# Fitting an antibody to the helices of a DUF6378 protein

The site on this DUF6378 domain-containing protein poses a problem of mixed chemistry. Its largely helical surface puts glutamates, lysines and an arginine among polar groups, aromatic rings and methionines. A binder has to cover the greasy parts without stranding charges or hydrogen-bonding groups away from water.

The target sequence: MEVKEILEQREQTHGTFEEQSSISQTLKHTLGKYSYKLTPQQREAMQMIMHKQARILAGDPNVKDHWVDIAGYATLVAKELKE

The starting antibody Fv: VH: QVQLVQSGAEVKKPGASVKVSCKASGYTFGFYSISWVRQAPGQGLEWMGVIIGPLNTYYAQKLQGRVTMTTDTSTSTAYMELRSLRSDDTAVYYCARYDWGWLDVWGQGTTVTVSS VL: DIQMTQSPSSLSASVGDRVTITCRASEDILKALSWYQQKPGKAPKLLIYAADRLQTGVPSRFSGSGSGTDFTLTISSLQPEDFATYYCQQGDLDTTFGQGTKLEIK

Every structure and outcome here is computed, with binding judged from predicted complexes rather than measured. Antibody residues carry H: for the heavy chain or L: for the light chain and are numbered sequentially along each. Residues without a prefix, such as histidine H29, belong to the target. Each candidate is built on and compared with the reference, the best design up to that point.

## The heavy-chain loops around Q25

Does H:G53F leave affinity intact? No, predicted affinity drops. The glycine in CDR-H2 only grazes S21 and S22, and with phenylalanine there the complex cannot be modelled with confidence. The ring may lack room so close to the helix, but that is a guess without a reliable structure.

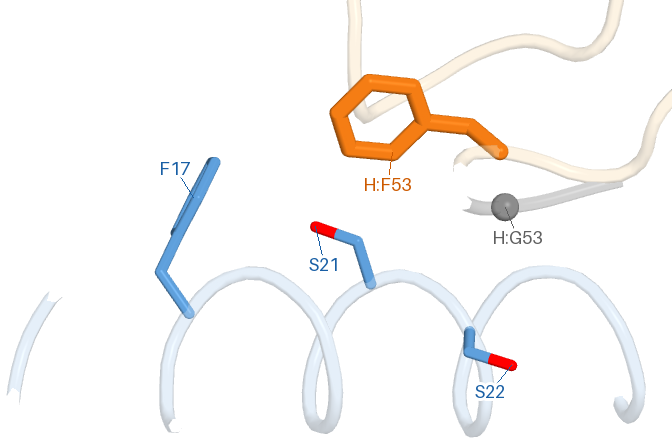
H:G53F near F17, S21 and S22, with the old side chain in gray, the new one in orange and target residues in blue. Only one of the repeated predictions is pictured each time, with dashes for its possible hydrogen bonds; the text counts only contacts that most of the models share.

How does H:I52L stack up against the reference? It is predicted to come out ahead, and it becomes the new reference. Both side chains rest against Q25 and H29, and H:W100 actually loses a backbone hydrogen bond to S35, so the contacts do not explain the gain. Leucine branches farther from the backbone than isoleucine and may simply fit better.

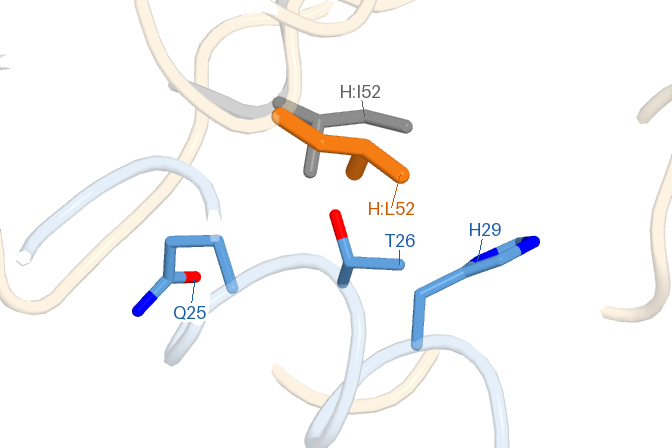
H:I52L with Q25, T26 and H29.

How does binding shift, if at all, with H:G30P and H:Y32D? It shifts downward in the prediction. In CDR-H1, proline gives up the glycine's backbone hydrogen bond to Q25. The tyrosine brushes Q25, K28 and Q47, while aspartate brushes only Q25. Their neighbors suffer too: H:F31 loses its backbone bond to K28 and its contact with M48, and H:S33 its backbone bond to Q25. Either substitution could be unsettling the loop.

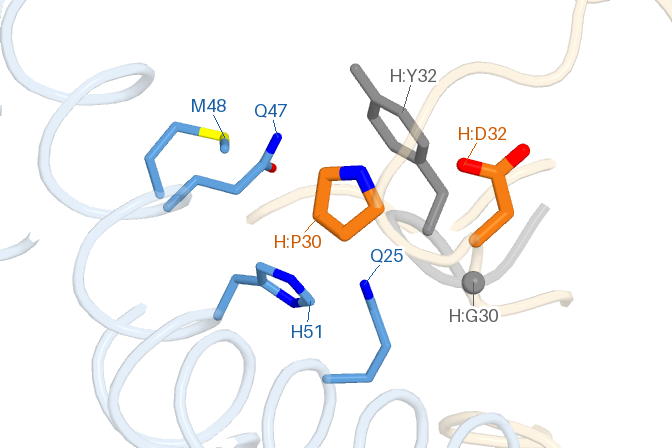
H:G30P and H:Y32D with Q25, Q47, M48 and H51, the old binder laid onto the new pose.

Do H:G30Y and L:L93I strengthen the hold on the target? No, predicted binding stays roughly where it was, and neither is kept. Tyrosine trades the backbone bond to Q25 for packing against F17, S21 and H51, perhaps an even exchange. In CDR-L3, isoleucine leans on H29 as leucine does.

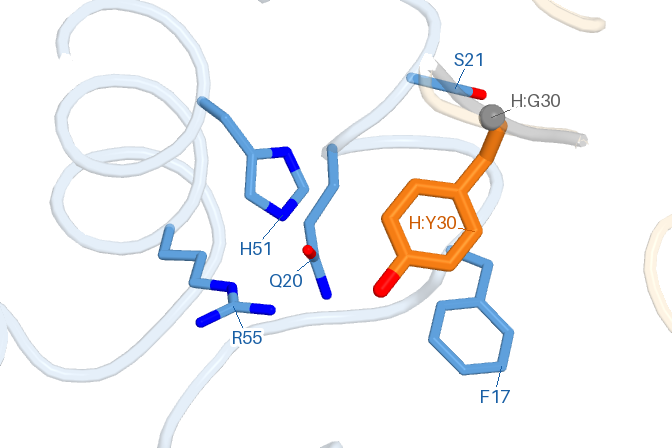
H:G30Y with F17, Q20, S21, H51 and R55.

## From S22 to Y36

Is affinity intact after H:L55H and L:D92W? No, it is predicted to fall. The CDR-H2 leucine lies against E18, E19 and S22, with a backbone hydrogen bond to S22, whereas histidine keeps no steady contact. Tryptophan reaches K33, which the aspartate does not reliably do, but L:D28 loses its backbone bond to that lysine. New contacts between H:T73 and E18 apparently do not make up the difference.

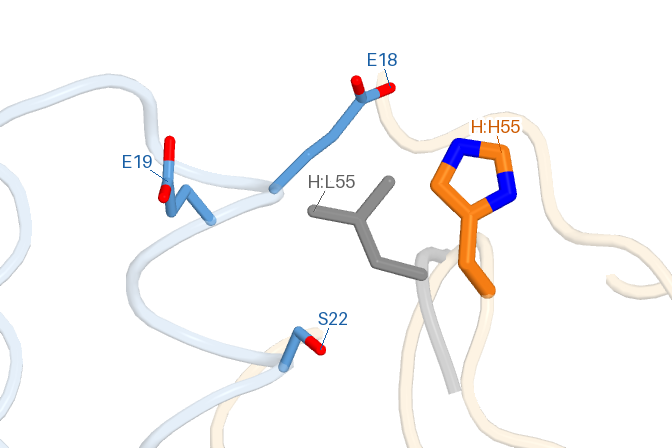
H:L55H with E18, E19 and S22.

Where does H:L52T stand against the reference? Far behind on predicted binding. Threonine still touches Q25 and H29, and hydrogen bonds even appear from H:T73 to E18 and from the H:W100 backbone to S35. The contacts leave the loss unexplained. Threonine is smaller and more polar than leucine and branches early like isoleucine, which suggests that both shape and nonpolar bulk matter here.

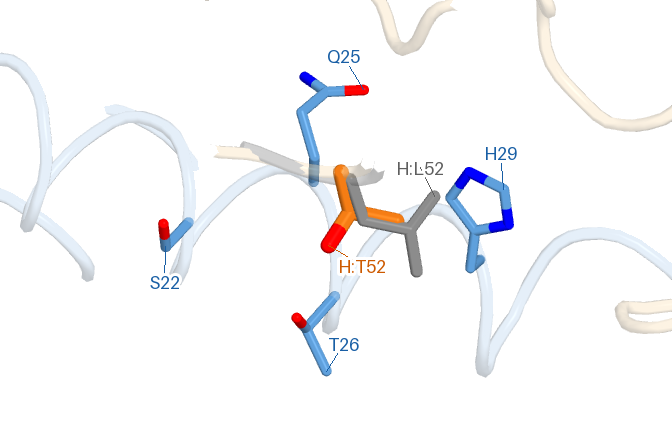
H:L52T with S22, Q25, T26 and H29.

Which way, if any, does L:L30W move binding? Downward, by the prediction. Tryptophan meets the same K33, Y34 and Y36 as the CDR-L1 leucine, while L:D28 loses its backbone bond to K33. The larger ring finds no new partner and may push the loop out of position.

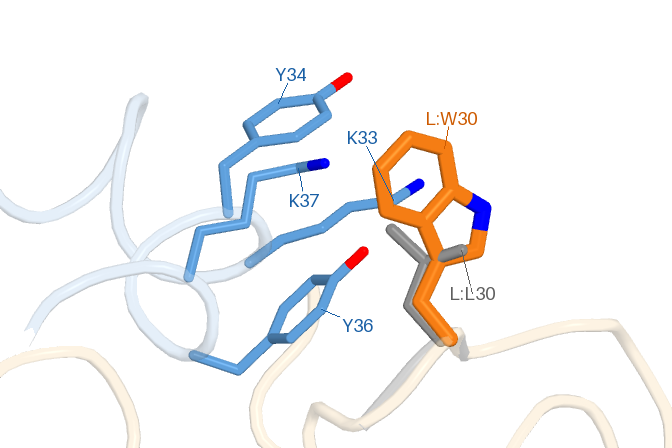
L:L30W with K33, Y34, Y36 and K37.

## K28 and the patch at M48 and H51

Does H:D99L tighten the grip? No, predicted binding is far weaker. The CDR-H3 aspartate forms a salt bridge with K28, and the leucine variant yields no trustworthy model of the complex. Leucine is similar in shape but uncharged, so leaving the lysine without its partner is the likely cost.

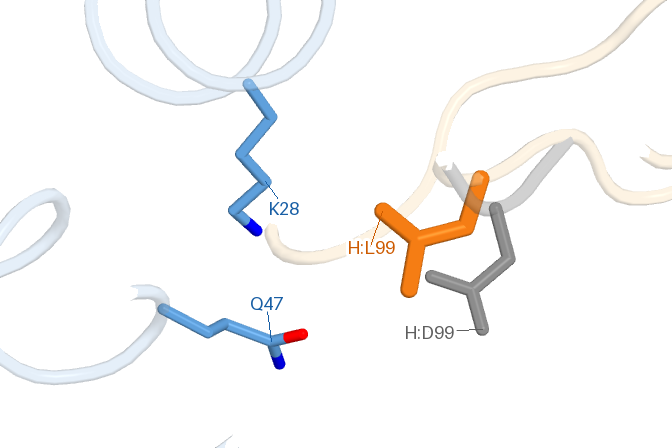
H:D99L with K28 and Q47.

Do H:F31S and H:Y98F preserve affinity? No, computed affinity drops. Serine keeps the backbone hydrogen bonds to Q25 and K28 but loses the ring's packing on M48 and H51. In CDR-H3, removing the tyrosine hydroxyl turns a hydrogen bond with H29 into simple packing. Either loss could matter.

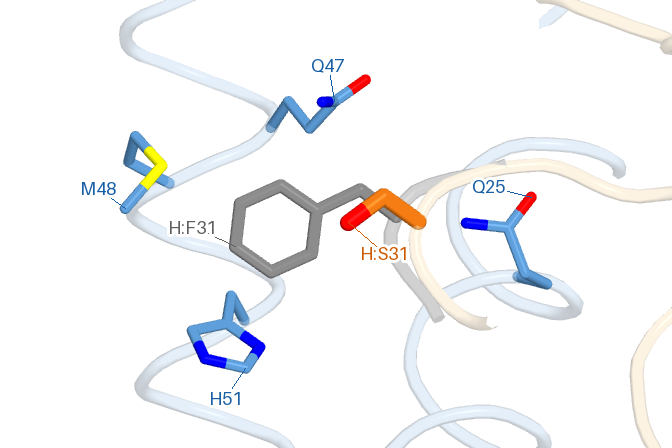
H:F31S with Q25, Q47, M48 and H51.

How does a candidate with H:F29Y and H:F31I compare? It trails the reference in predicted binding. Position H:29 goes from no steady contact to skimming F17. Isoleucine only skims Q25, losing the backbone bonds to Q25 and K28 along with the packing on M48 and H51. Backbone bonds from H:S33 to Q25 and from L:D28 to K33 also disappear. Being hydrophobic may not be enough at H:31, though the paired change clouds that reading.

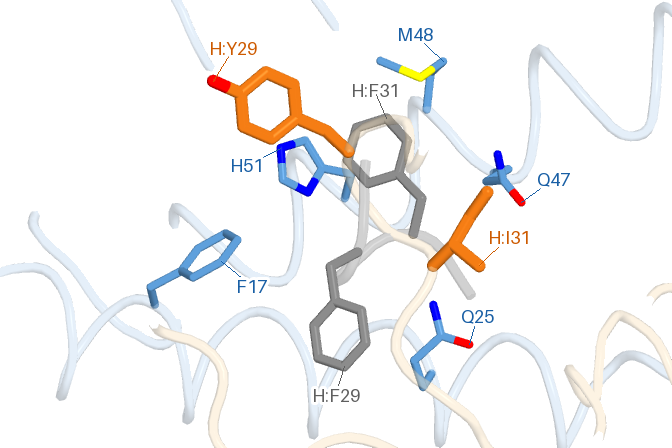
H:F31I and H:F29Y with F17, Q25, Q47, M48 and H51.

## CDR-H2 along E18, S21 and S22

Does binding shift with H:P54A? It shifts upward in the prediction, and this candidate becomes the reference. Alanine keeps proline's contact with E18 and adds a backbone hydrogen bond to S21, plausibly because it has the amide hydrogen that proline lacks. The loop appears to resettle: H:L52 now reaches T26, while H:L55 stops packing on E19 and S22 and H:S33 loses its backbone bond to Q25.

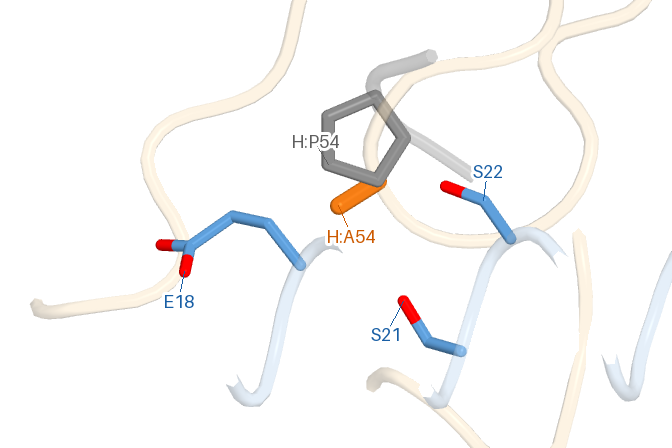
H:P54A with E18, S21 and S22.

Do H:L55H and H:D99Y strengthen binding? No, it is predicted to be far weaker. This time histidine retains leucine's contacts with E18 and S22 and adds a hydrogen bond to S22, as does the H:A54 backbone. Tyrosine bonds to E44 but gives up the salt bridge with K28. Given the result for H:D99L, the missing charge is the main suspect.

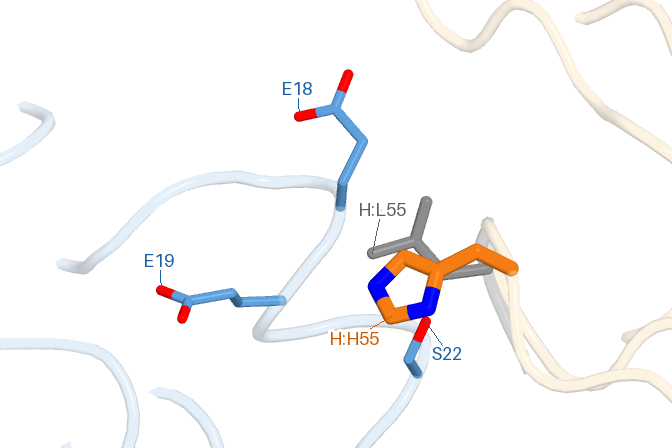
H:L55H with E18, E19 and S22.

Does affinity survive H:G53Q and L:I29V? No, predicted affinity falls steeply. Glutamine presses on S21 and S22, which glycine hardly touches, and H:A54 loses its backbone bond to S21. H:L55 swaps packing on E18 for S22, and H:S33 regains its backbone bond to Q25. Valine, like isoleucine, just grazes K33. Together with H:G53F, this suggests that the loop needs glycine's small size or flexibility, although the valine may contribute.

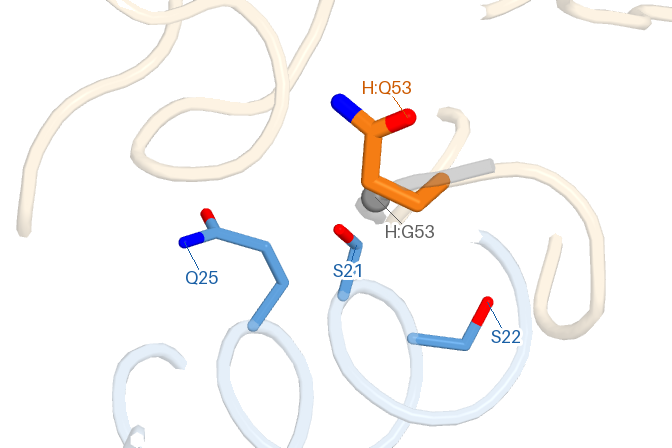
H:G53Q with S21, S22 and Q25.

How does H:L55Y measure up? Roughly level in predicted binding, so leucine stays. Tyrosine keeps the contact with E18 and the backbone bond to S22, and spreads over E19 and S22. Backbone bonds also form from H:S33 to Q25 and from H:A54 to S22. These extra contacts bring no clear benefit, for reasons the model does not reveal.

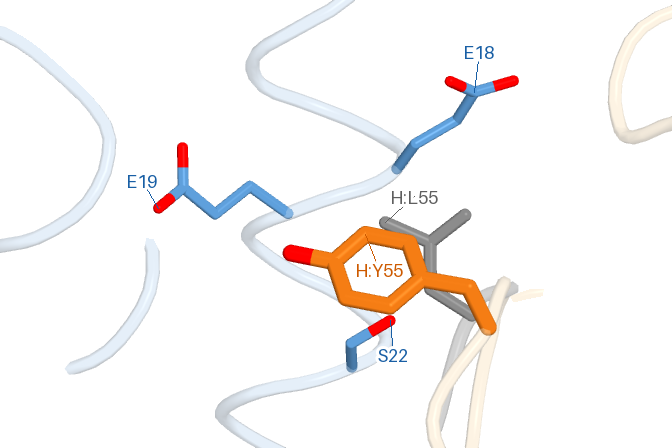
H:L55Y with E18, E19 and S22.

## Around H51, R43 and G32

What does H:F31T do to binding? It lowers it, according to the prediction. Threonine retains the backbone bond to Q25 but loses the one to K28, and reaches neither M48 nor H51. With no second substitution involved, this is the clearest sign that H:31 needs a side chain long enough to cover that patch.

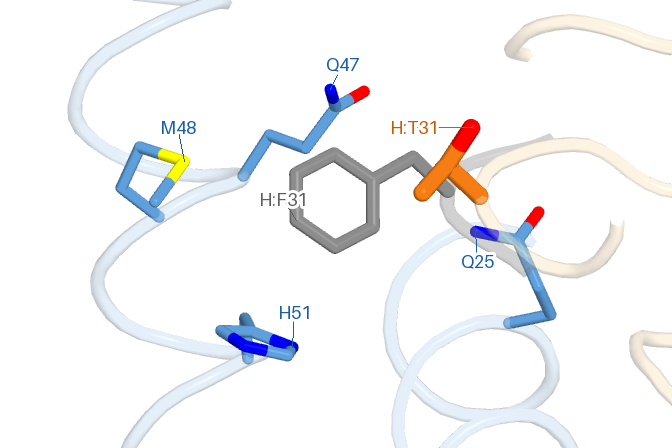
H:F31T with Q25, Q47, M48 and H51.

Do H:F31M and H:W102E give a firmer hold? No, predicted binding is about the same, and the reference stands. Methionine keeps the backbone bonds to Q25 and K28 and packs on Q47 and H51 in place of M48 and H51, so it seems to have the reach. In CDR-H3, glutamate replaces tryptophan's packing on R43 with a salt bridge, while L:Y49 loses its hydrogen bond to that arginine. Each change may be neutral, or they may cancel.

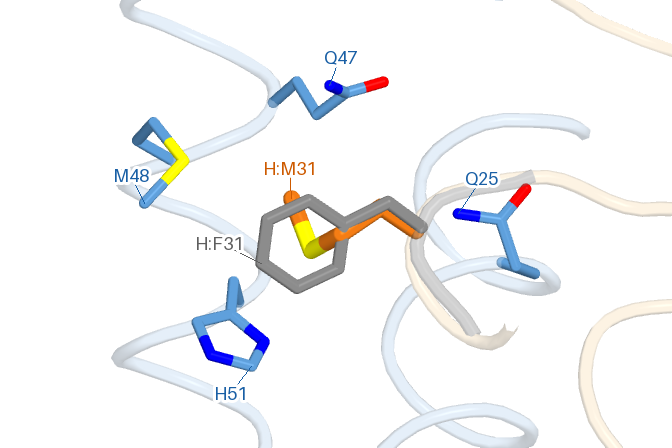
H:F31M with Q25, Q47, M48 and H51.

Does L:Y49E leave affinity intact? Yes, predicted affinity holds, but without a gain the substitution is not carried forward. This framework position exchanges a hydrogen bond to R43 for a salt bridge. A charged group is costly to pull out of water, which may offset the added attraction.

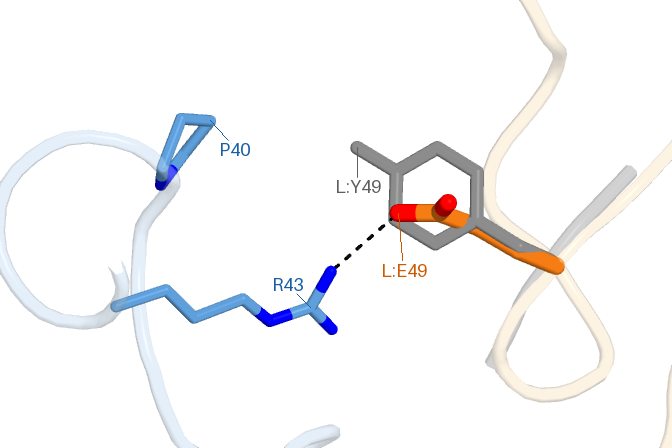
L:Y49E with P40 and R43.

How do H:G101T and L:L93S stack up against the reference? They come out ahead in the prediction, and both are kept. The CDR-H3 glycine has no steady contact, whereas threonine settles against G32, whose lack of a side chain leaves room on the helix. Neither leucine nor serine at L:93 touches the target consistently here. Threonine is the more obvious explanation, but the two are not tested apart.

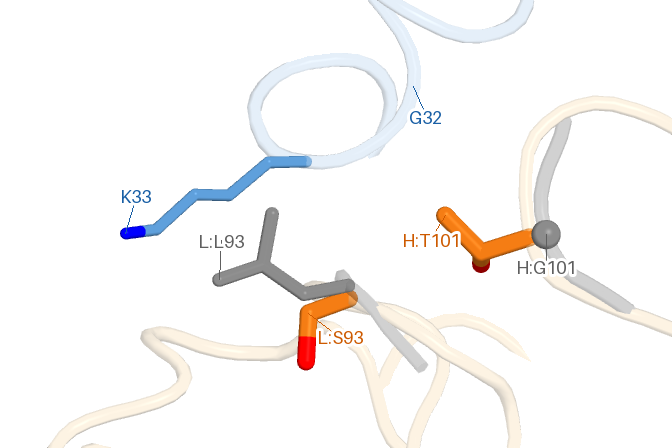
H:G101T and L:L93S with G32 and K33.

## What this target wants

The best design overall carries H:I52L, H:P54A, H:G101T and L:L93S. It is predicted to bind far better than the starting antibody, with a confidently modelled interface.

Its sequence: VH: QVQLVQSGAEVKKPGASVKVSCKASGYTFGFYSISWVRQAPGQGLEWMGVILGALNTYYAQKLQGRVTMTTDTSTSTAYMELRSLRSDDTAVYYCARYDWTWLDVWGQGTTVTVSS VL: DIQMTQSPSSLSASVGDRVTITCRASEDILKALSWYQQKPGKAPKLLIYAADRLQTGVPSRFSGSGSGTDFTLTISSLQPEDFATYYCQQGDSDTTFGQGTKLEIK

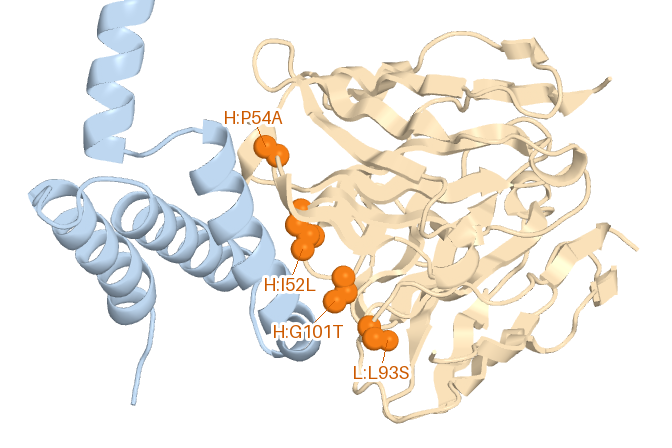
The whole final complex, with the target in pale blue, the binder in pale orange and side chains that differ from the start as orange spheres.

The predictions favor aspartate at H:99 to pair with K28, and a long nonpolar side chain at H:31 to reach H51, with phenylalanine the best supported. In CDR-H2 they favor leucine at H:52 against Q25, T26 and H29, glycine at H:53, and alanine at H:54, whose backbone bonds to S21. Leucine or tyrosine serves at H:55. Threonine at H:101 over G32 is favored in combination with serine at L:93.

The light chain covers K33, Y34 and Y36 better with leucine than tryptophan at L:30. H:W100 spans the surface from K28 to M50 but is never varied, so its importance is untested. R43 accepts aromatic or acidic partners, with no predicted gain from adding a salt bridge.

The changes the predictions discourage are removing the charge at H:99, shortening H:31, putting threonine at H:52 and crowding H:53. Additional contacts alone are a poor guide on this surface, since several candidates gain hydrogen bonds and are still predicted to bind less well.